Side chain replacements in a nanobody against YafQ

The target is the bacterial mRNA interferase YafQ: MRITDTQATKLFLYITMLLKNEALPKIARDHSLQGEWIDFREFHIGGDTLVIYKTNDQNVYLARVGSHAQLFK

The starting nanobody, numbered sequentially rather than by an antibody scheme: ELQLVESGGGLVQAGGSLTVSCAASGDGYRIFLMGWSRQAPGKERELVAEIYLGSIKTYADTVKGRFTISRDNAKNTLYLQMNSLKPEDTAMYYCAAIAMRGAVVSLHWGQGTQVTVSG

A model of the two together, with the target as the first chain:
């Protein structure tokens, strides 16, 4: 997996916000997934790159990172 | 398990200085944020200072210019230098870290160290 420094900064920032129980900014387009990913959410870190994740009070599990085409083909 | 052990708390007079420390240990963890929060009796916990990605520092407005956060990467130890202390700085000071192990990122807390500033 290859992401830019700007995307990595967004990734760590958004994970930090999730762990602090803070809402992600609108540009992240954070939302629930459906179908086989029904228990997961996704956010965007710039370009066509997104992160599929699941969270509870203490943890963020990073399931997938990649372009939309790589993750939903 | 990532362990965070605070030390250096104590009783100090107003106007004085104190350094608190937090030693982090745990195999397999990559820490990308460490910070200090504090909680005074009857008040909500508040963020004091954080250091992100080894270099980016943020401070609560109530401590800017008086407190300095730093990290010794070789010892994996976080410090908070507190100068010009005021009675309202009295609180339990907690070390926190956000760290990754495998595909899981977690928030970890220490037990806290008490700082008491007498006027």
């Amino acid at each position: 997996m290859r992401i830019t420094d700007t995307q990595a900064t967004k990734l760590f920032l958004y994970i930090t916000m999730l762990l602090k129980n803070e809402a992600l900014p609108k540009i992240a387009r954070d939302h629930s997934l459906q179908g086989e990913w029904i228990d997961f959410r996704e956010f965007h870190i710039g370009g066509d790159t997104l992160v599929i994740y699941k969270t509870n009070d203490q943890n963020v599990y990073l399931a997938r990172v990649g372009s939309h085409a790589q993750l939903f083909k | 398990e990532l362990q965070l052990v605070e030390s250096g708390g104590g009783l100090v007079q107003a106007g004085g200085s104190l350094t608190v420390s937090c030693a982090a240990s745990g195999d397999g963890y990559r820490i990308f944020l460490m910070g200090w929060s504090r909680q005074a009796p009857g008040k909500e916990r508040e963020l004091v200072a954080e250091i992100y990605l080894g270099s980016i520092k943020t401070y609560a407005d109530t401590v800017k210019g008086r407190f300095t956060i730093s990290r010794d990467n070789a010892k994996n130890t976080l410090y908070l230098q507190m100068n010009s202390l005021k009675p309202e700085d009295t609180a339990m000071y907690y070390c926190a870290a956000i760290a990754m192990r495998g595909a899981v990122v977690s928030l970890h807390w220490g037990q806290g160290t008490q700082v008491t500033v007498s006027g």

All the structures here were computed, and every binding outcome is a prediction drawn from them, not a measurement.

With F32D in the nanobody's CDR1, predicted binding became far looser than in the starting design, which remained the baseline. F32 had rested against the target's F12, and aspartate still lay there. Holding a charge against an aromatic ring probably cost it water without supplying a polar partner.

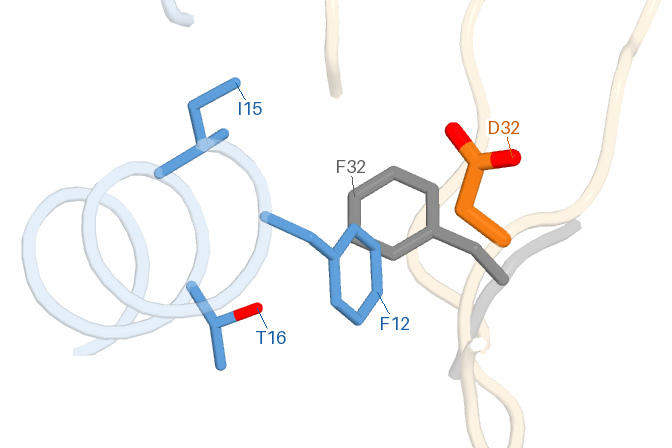
F32D beside target F12, I15 and T16, with the old side chain gray, the new one orange and target residues blue. These views use one predicted model apiece and draw its polar contacts as dashes; the text counts only contacts that most of the models share.

As for F32I, modeled binding was essentially unaffected, and the baseline stood. Isoleucine kept the contact with target F12, while binder M100 also reached that ring and binder V105 met target L19. A branched hydrocarbon apparently served as well as an aromatic one here.

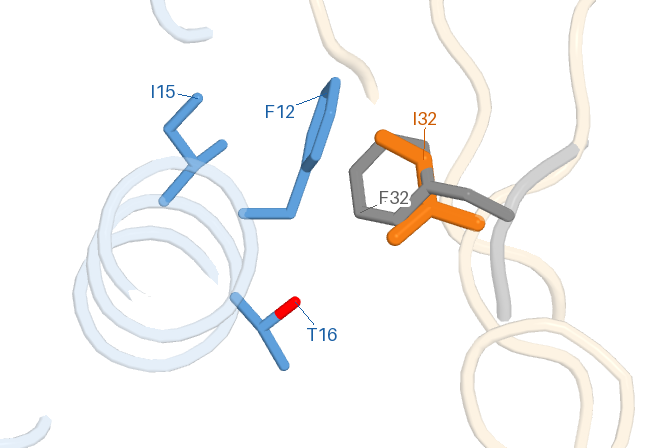
F32I with target F12, I15 and T16.

Against the baseline, F32I/L107R was predicted to bind more strongly, and both replacements were carried forward. In CDR3, L107 had leaned on target L19 and made a backbone hydrogen bond with target Q58, whereas arginine only grazed those two and K20. Elsewhere, binder R30 gained contact with target F12, and binder Y52 met target L13 and hydrogen bonded to the backbone of T9. Since F32I alone was neutral, L107R seems to have made the difference, perhaps by letting the other loops settle differently.

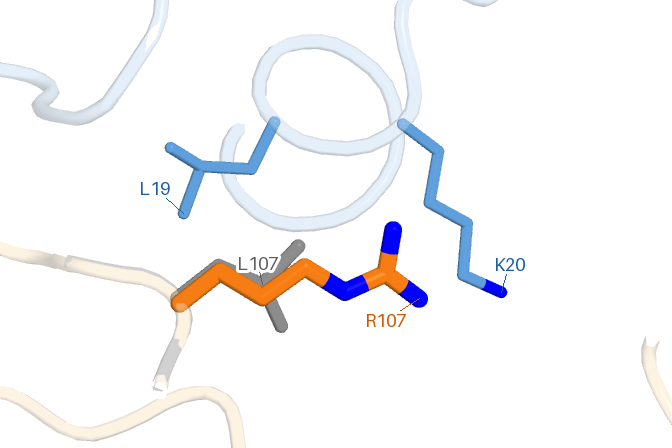
L107R with target L19 and K20.

Once S106Y was introduced, the modeled binder held the target more loosely, so serine stayed. Its hydrogen bond to target N59 gave way to simple packing by tyrosine, whose bulky ring may have fitted this polar spot poorly.

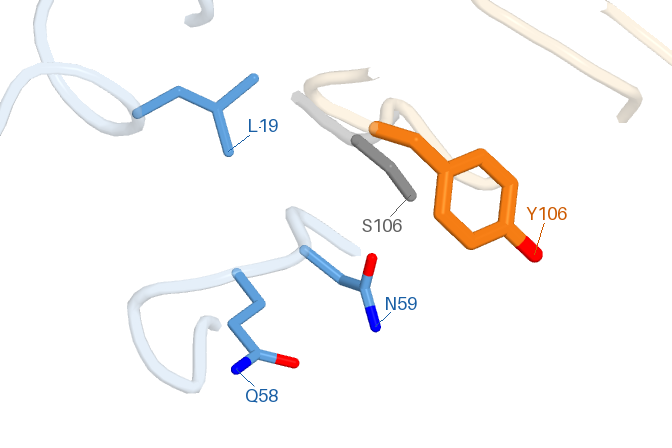
S106Y near target L19, Q58 and N59.

With V105Q, predicted binding suffered badly, and the variant was dropped. Valine had sat against target I15 and L19 while its backbone hydrogen bonded to that of target V60. The variant could not be placed reliably on the target, but a polar amide was plausibly unwelcome among such oily neighbors.

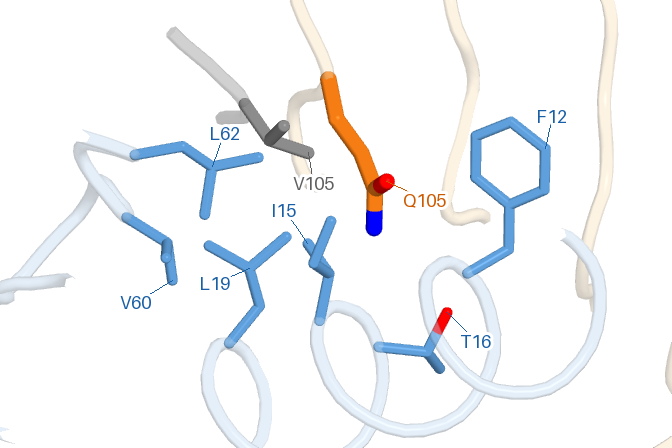
V105Q among target I15, L19, V60 and L62.

L33Q came out weaker than the baseline in the prediction and was not kept. The CDR1 leucine had packed against target T16, while glutamine only brushed T16 and K20. The loss of that close fit may explain the decline.

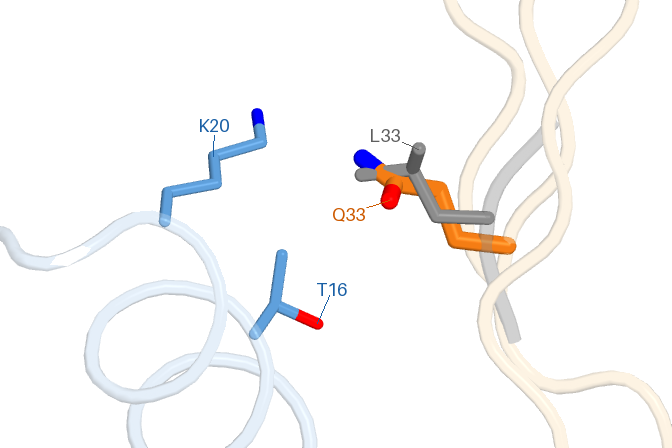
L33Q with target T16 and K20.

After R107E, the nanobody was expected to bind more loosely, so arginine was retained. Both side chains made only glancing contact with target L19 and Q58, and glutamate no longer reached target K20. These faint contacts explain little, though a nearby lysine was evidently not enough to make an acid useful.

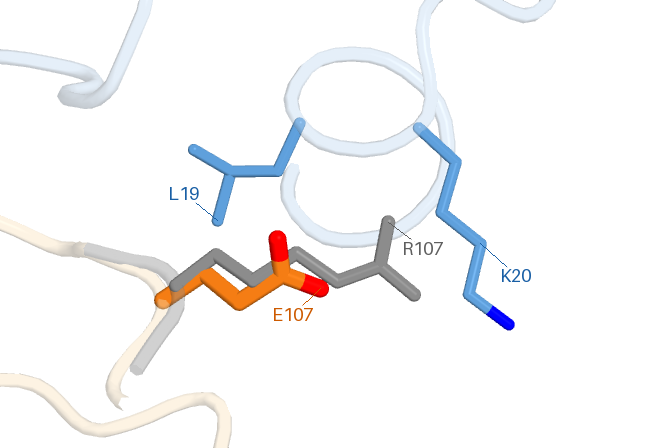
R107E near target L19 and K20.

In the case of R30I/I32S, computed binding suffered, and neither replacement was kept. Both CDR1 positions had lain against target F12. Serine still did, but I30 hardly reached it. Poorer coverage of the ring is a reasonable explanation, although the blame cannot be assigned to either replacement alone.

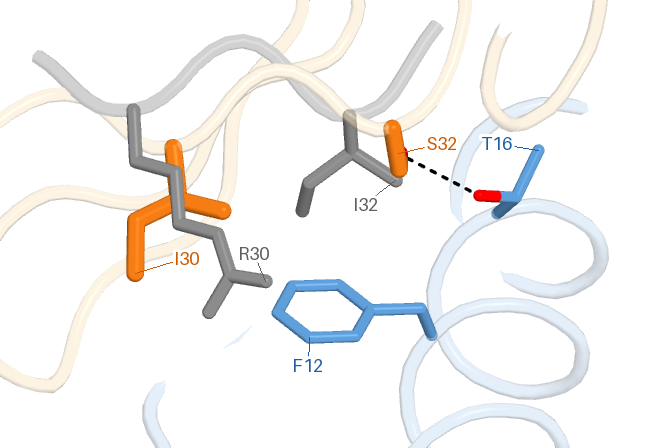
R30I/I32S with target F12 and T16.

Compared with the baseline, V105A was predicted to be stronger, and it became the new baseline. Alanine gave up valine's contacts with target I15 and L19 but preserved the backbone bond to V60. Meanwhile, binder M100 and A103 both came against target L62. The benefit may have come from this resettling of CDR3 more than from small size itself.

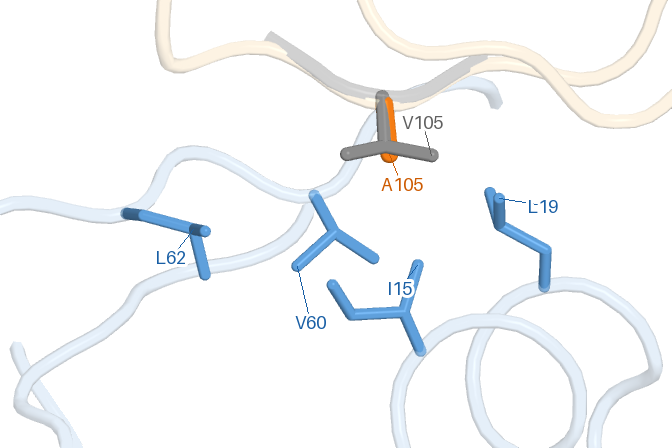
V105A among target I15, L19, V60 and L62.

With Y52F in CDR2, the model bound more tightly, and this replacement was also carried forward. Removing the hydroxyl cost hydrogen bonds to the backbone of target T9 and L13, yet the ring stayed on target F12, L13 and T16. Binder L53 gained contact with target T9, while binder M100 left target F12. The hydroxyl's bonds may not have repaid the cost of taking it out of water.

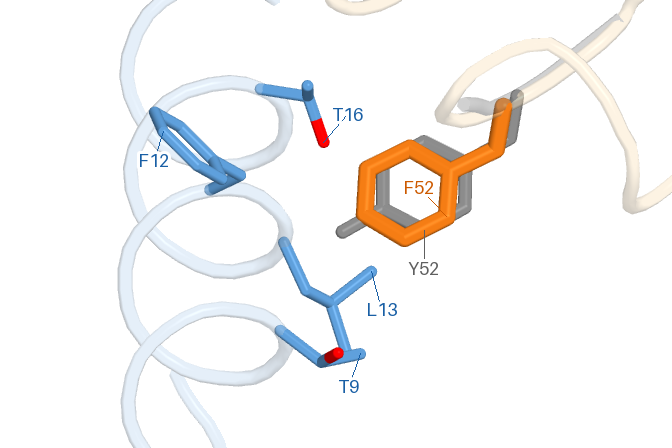
Y52F beside target T9, F12, L13 and T16.

For M100I in CDR3, predicted binding was about unchanged, and methionine stayed. Isoleucine lay against target F12 instead of L62, and binder A103 also lost its packing against L62. One hydrophobic arrangement seems to have been traded for another of similar worth.

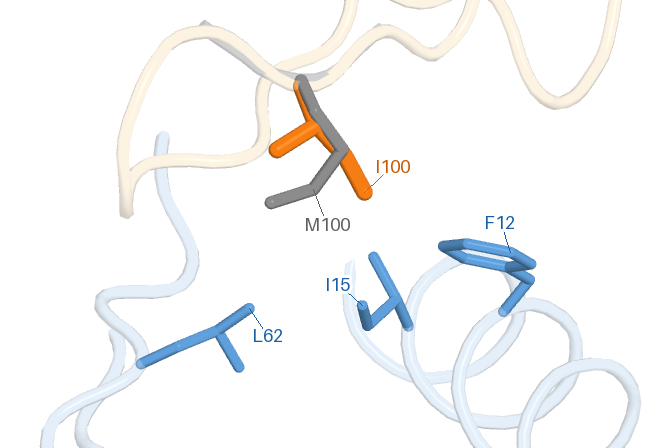
M100I with target F12, I15 and L62.

Set against the baseline, E50A/R107E was computed to be far weaker and was discarded. E50 in CDR2 had formed a salt bridge with target K20, which alanine cannot make, while R107 had only skimmed the target. No dependable arrangement of the complex emerged. Losing the bridge probably contributed, but R107E had already hurt on its own, and E50A was never tested alone.

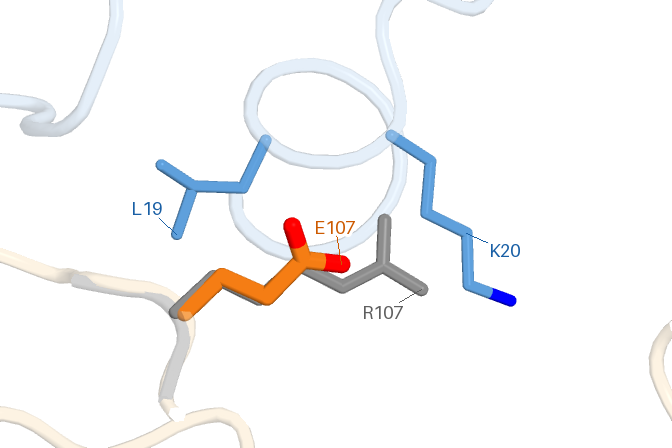
R107E near target L19 and K20, with the variant laid onto the earlier design's pose.

When A105V restored the original valine, the nanobody was predicted to bind much as before, so alanine remained. Valine recovered contact with target I15 and L19 and kept the backbone bond to V60. Binder M100 returned to target F12, while binder A103 stopped packing against target L62. Alanine's earlier advantage did not reappear, suggesting that it depended on the surrounding sequence, which now included F52.

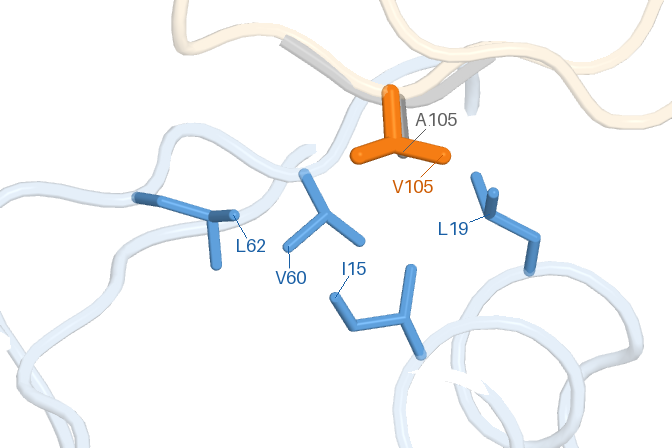
A105V among target I15, L19, V60 and L62.

As for L33N, modeled binding was largely unaffected, and leucine was retained. Asparagine stayed against target T16, although binder F52 lost its own contact there. Polarity alone therefore seems not to explain the earlier glutamine result. The shorter amide may have fitted better, though the two were tried on different baselines.

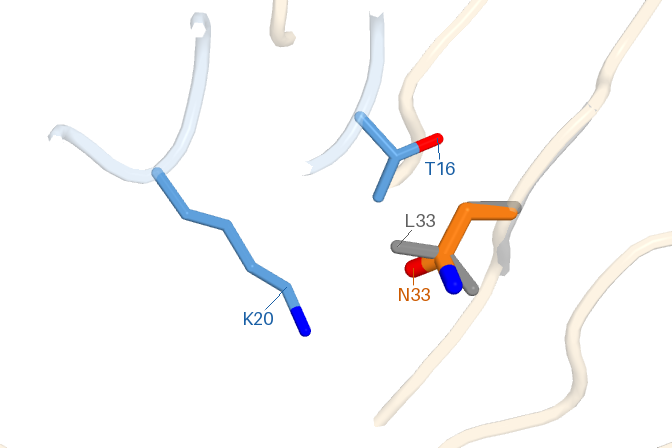
L33N with target T16 and K20.

S106D and the baseline were roughly equivalent in predicted binding, so serine stayed. By now serine made only light contact with target L19, Q58 and N59, and aspartate settled against N59. Binder A103 shifted its packing from target L62 to Y61, which binder V104 left. This position seemed to accept a small polar residue more readily than the large tyrosine.

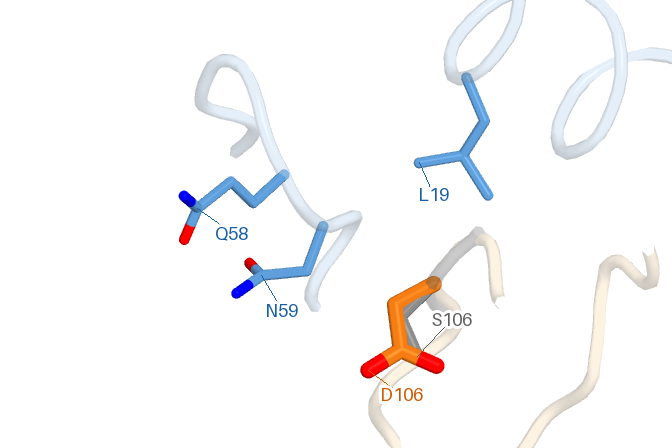
S106D near target L19, Q58 and N59.

Once F52S was made, predicted binding loosened, and phenylalanine was kept. The ring had spanned target F12, L13 and T16, whereas serine found no lasting contact, and binder L53 also came away from target T9. Serine was presumably too short and polar to cover that helical surface.

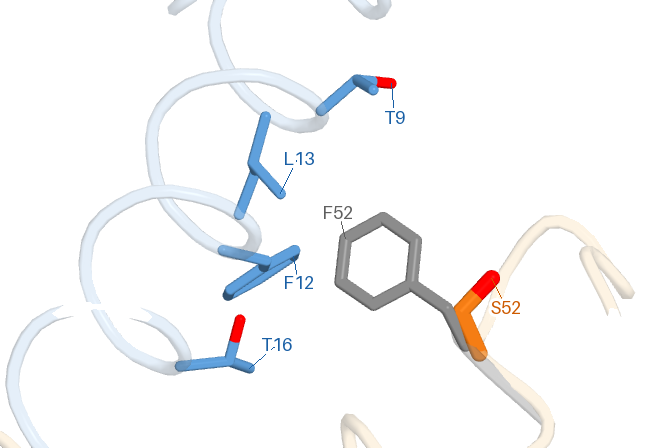
F52S beside target T9, F12, L13 and T16.

With A105F, computed binding stayed about level, and the baseline held. The ring reached target F12, I15 and L62, the backbone bond to V60 survived, and binder M100 regained target F12. There was evidently room for a large hydrophobic group, but the contacts do not explain why the added packing brought no gain.

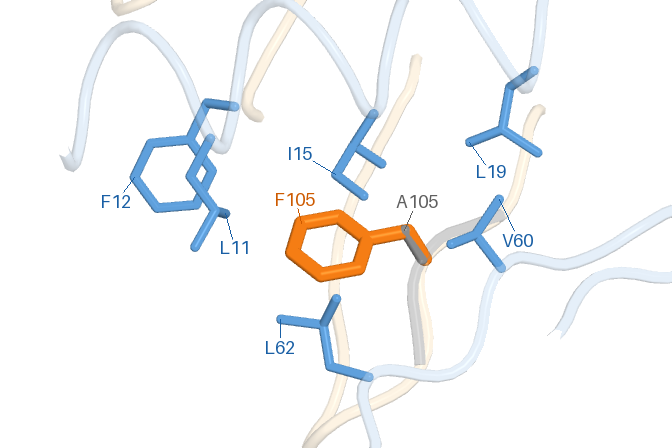
A105F among target F12, I15, L19, V60 and L62.

The best design overall carried F32I/Y52F/V105A/L107R. It was predicted to bind far better than the starting nanobody, with a confidently modeled interface.

Its sequence: ELQLVESGGGLVQAGGSLTVSCAASGDGYRIILMGWSRQAPGKERELVAEIFLGSIKTYADTVKGRFTISRDNAKNTLYLQMNSLKPEDTAMYYCAAIAMRGAVASRHWGQGTQVTVSG

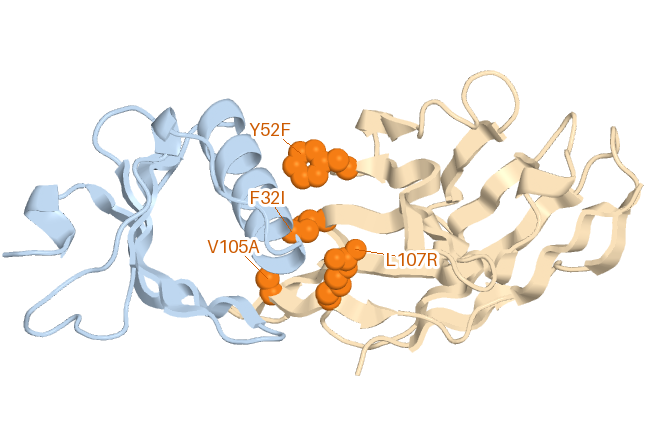
The final complex, with the target pale blue, the binder pale orange and side chains that differ from the start as orange spheres.

Taken together, the predictions favored hydrophobic cover for the target's helical face. Binder I32, L33, F52, L53 and I98 shared the surface formed by target T9, F12, L13, I15, T16 and L19. Isoleucine or phenylalanine suited binder position 32, and phenylalanine outdid both tyrosine and serine at 52. Beside this patch, binder E50 paired with target K20 in a salt bridge that looked worth preserving, though its contribution was never isolated.

The favored designs also laid CDR3 along the target's strands, with backbone hydrogen bonds from binder A103 and A105 to target L62 and V60. Binder M100 added packing on target L62, and binder V104 on target N59 and Y61. In that loop, the predictions preferred a nonpolar residue at 105, with considerable freedom in size, a small polar one at 106, and arginine over leucine or glutamate at 107. They argued against aspartate at 32, glutamine at 33 or 105, tyrosine at 106 and loss of the ring at 52, and they did not reliably reward extra contacts.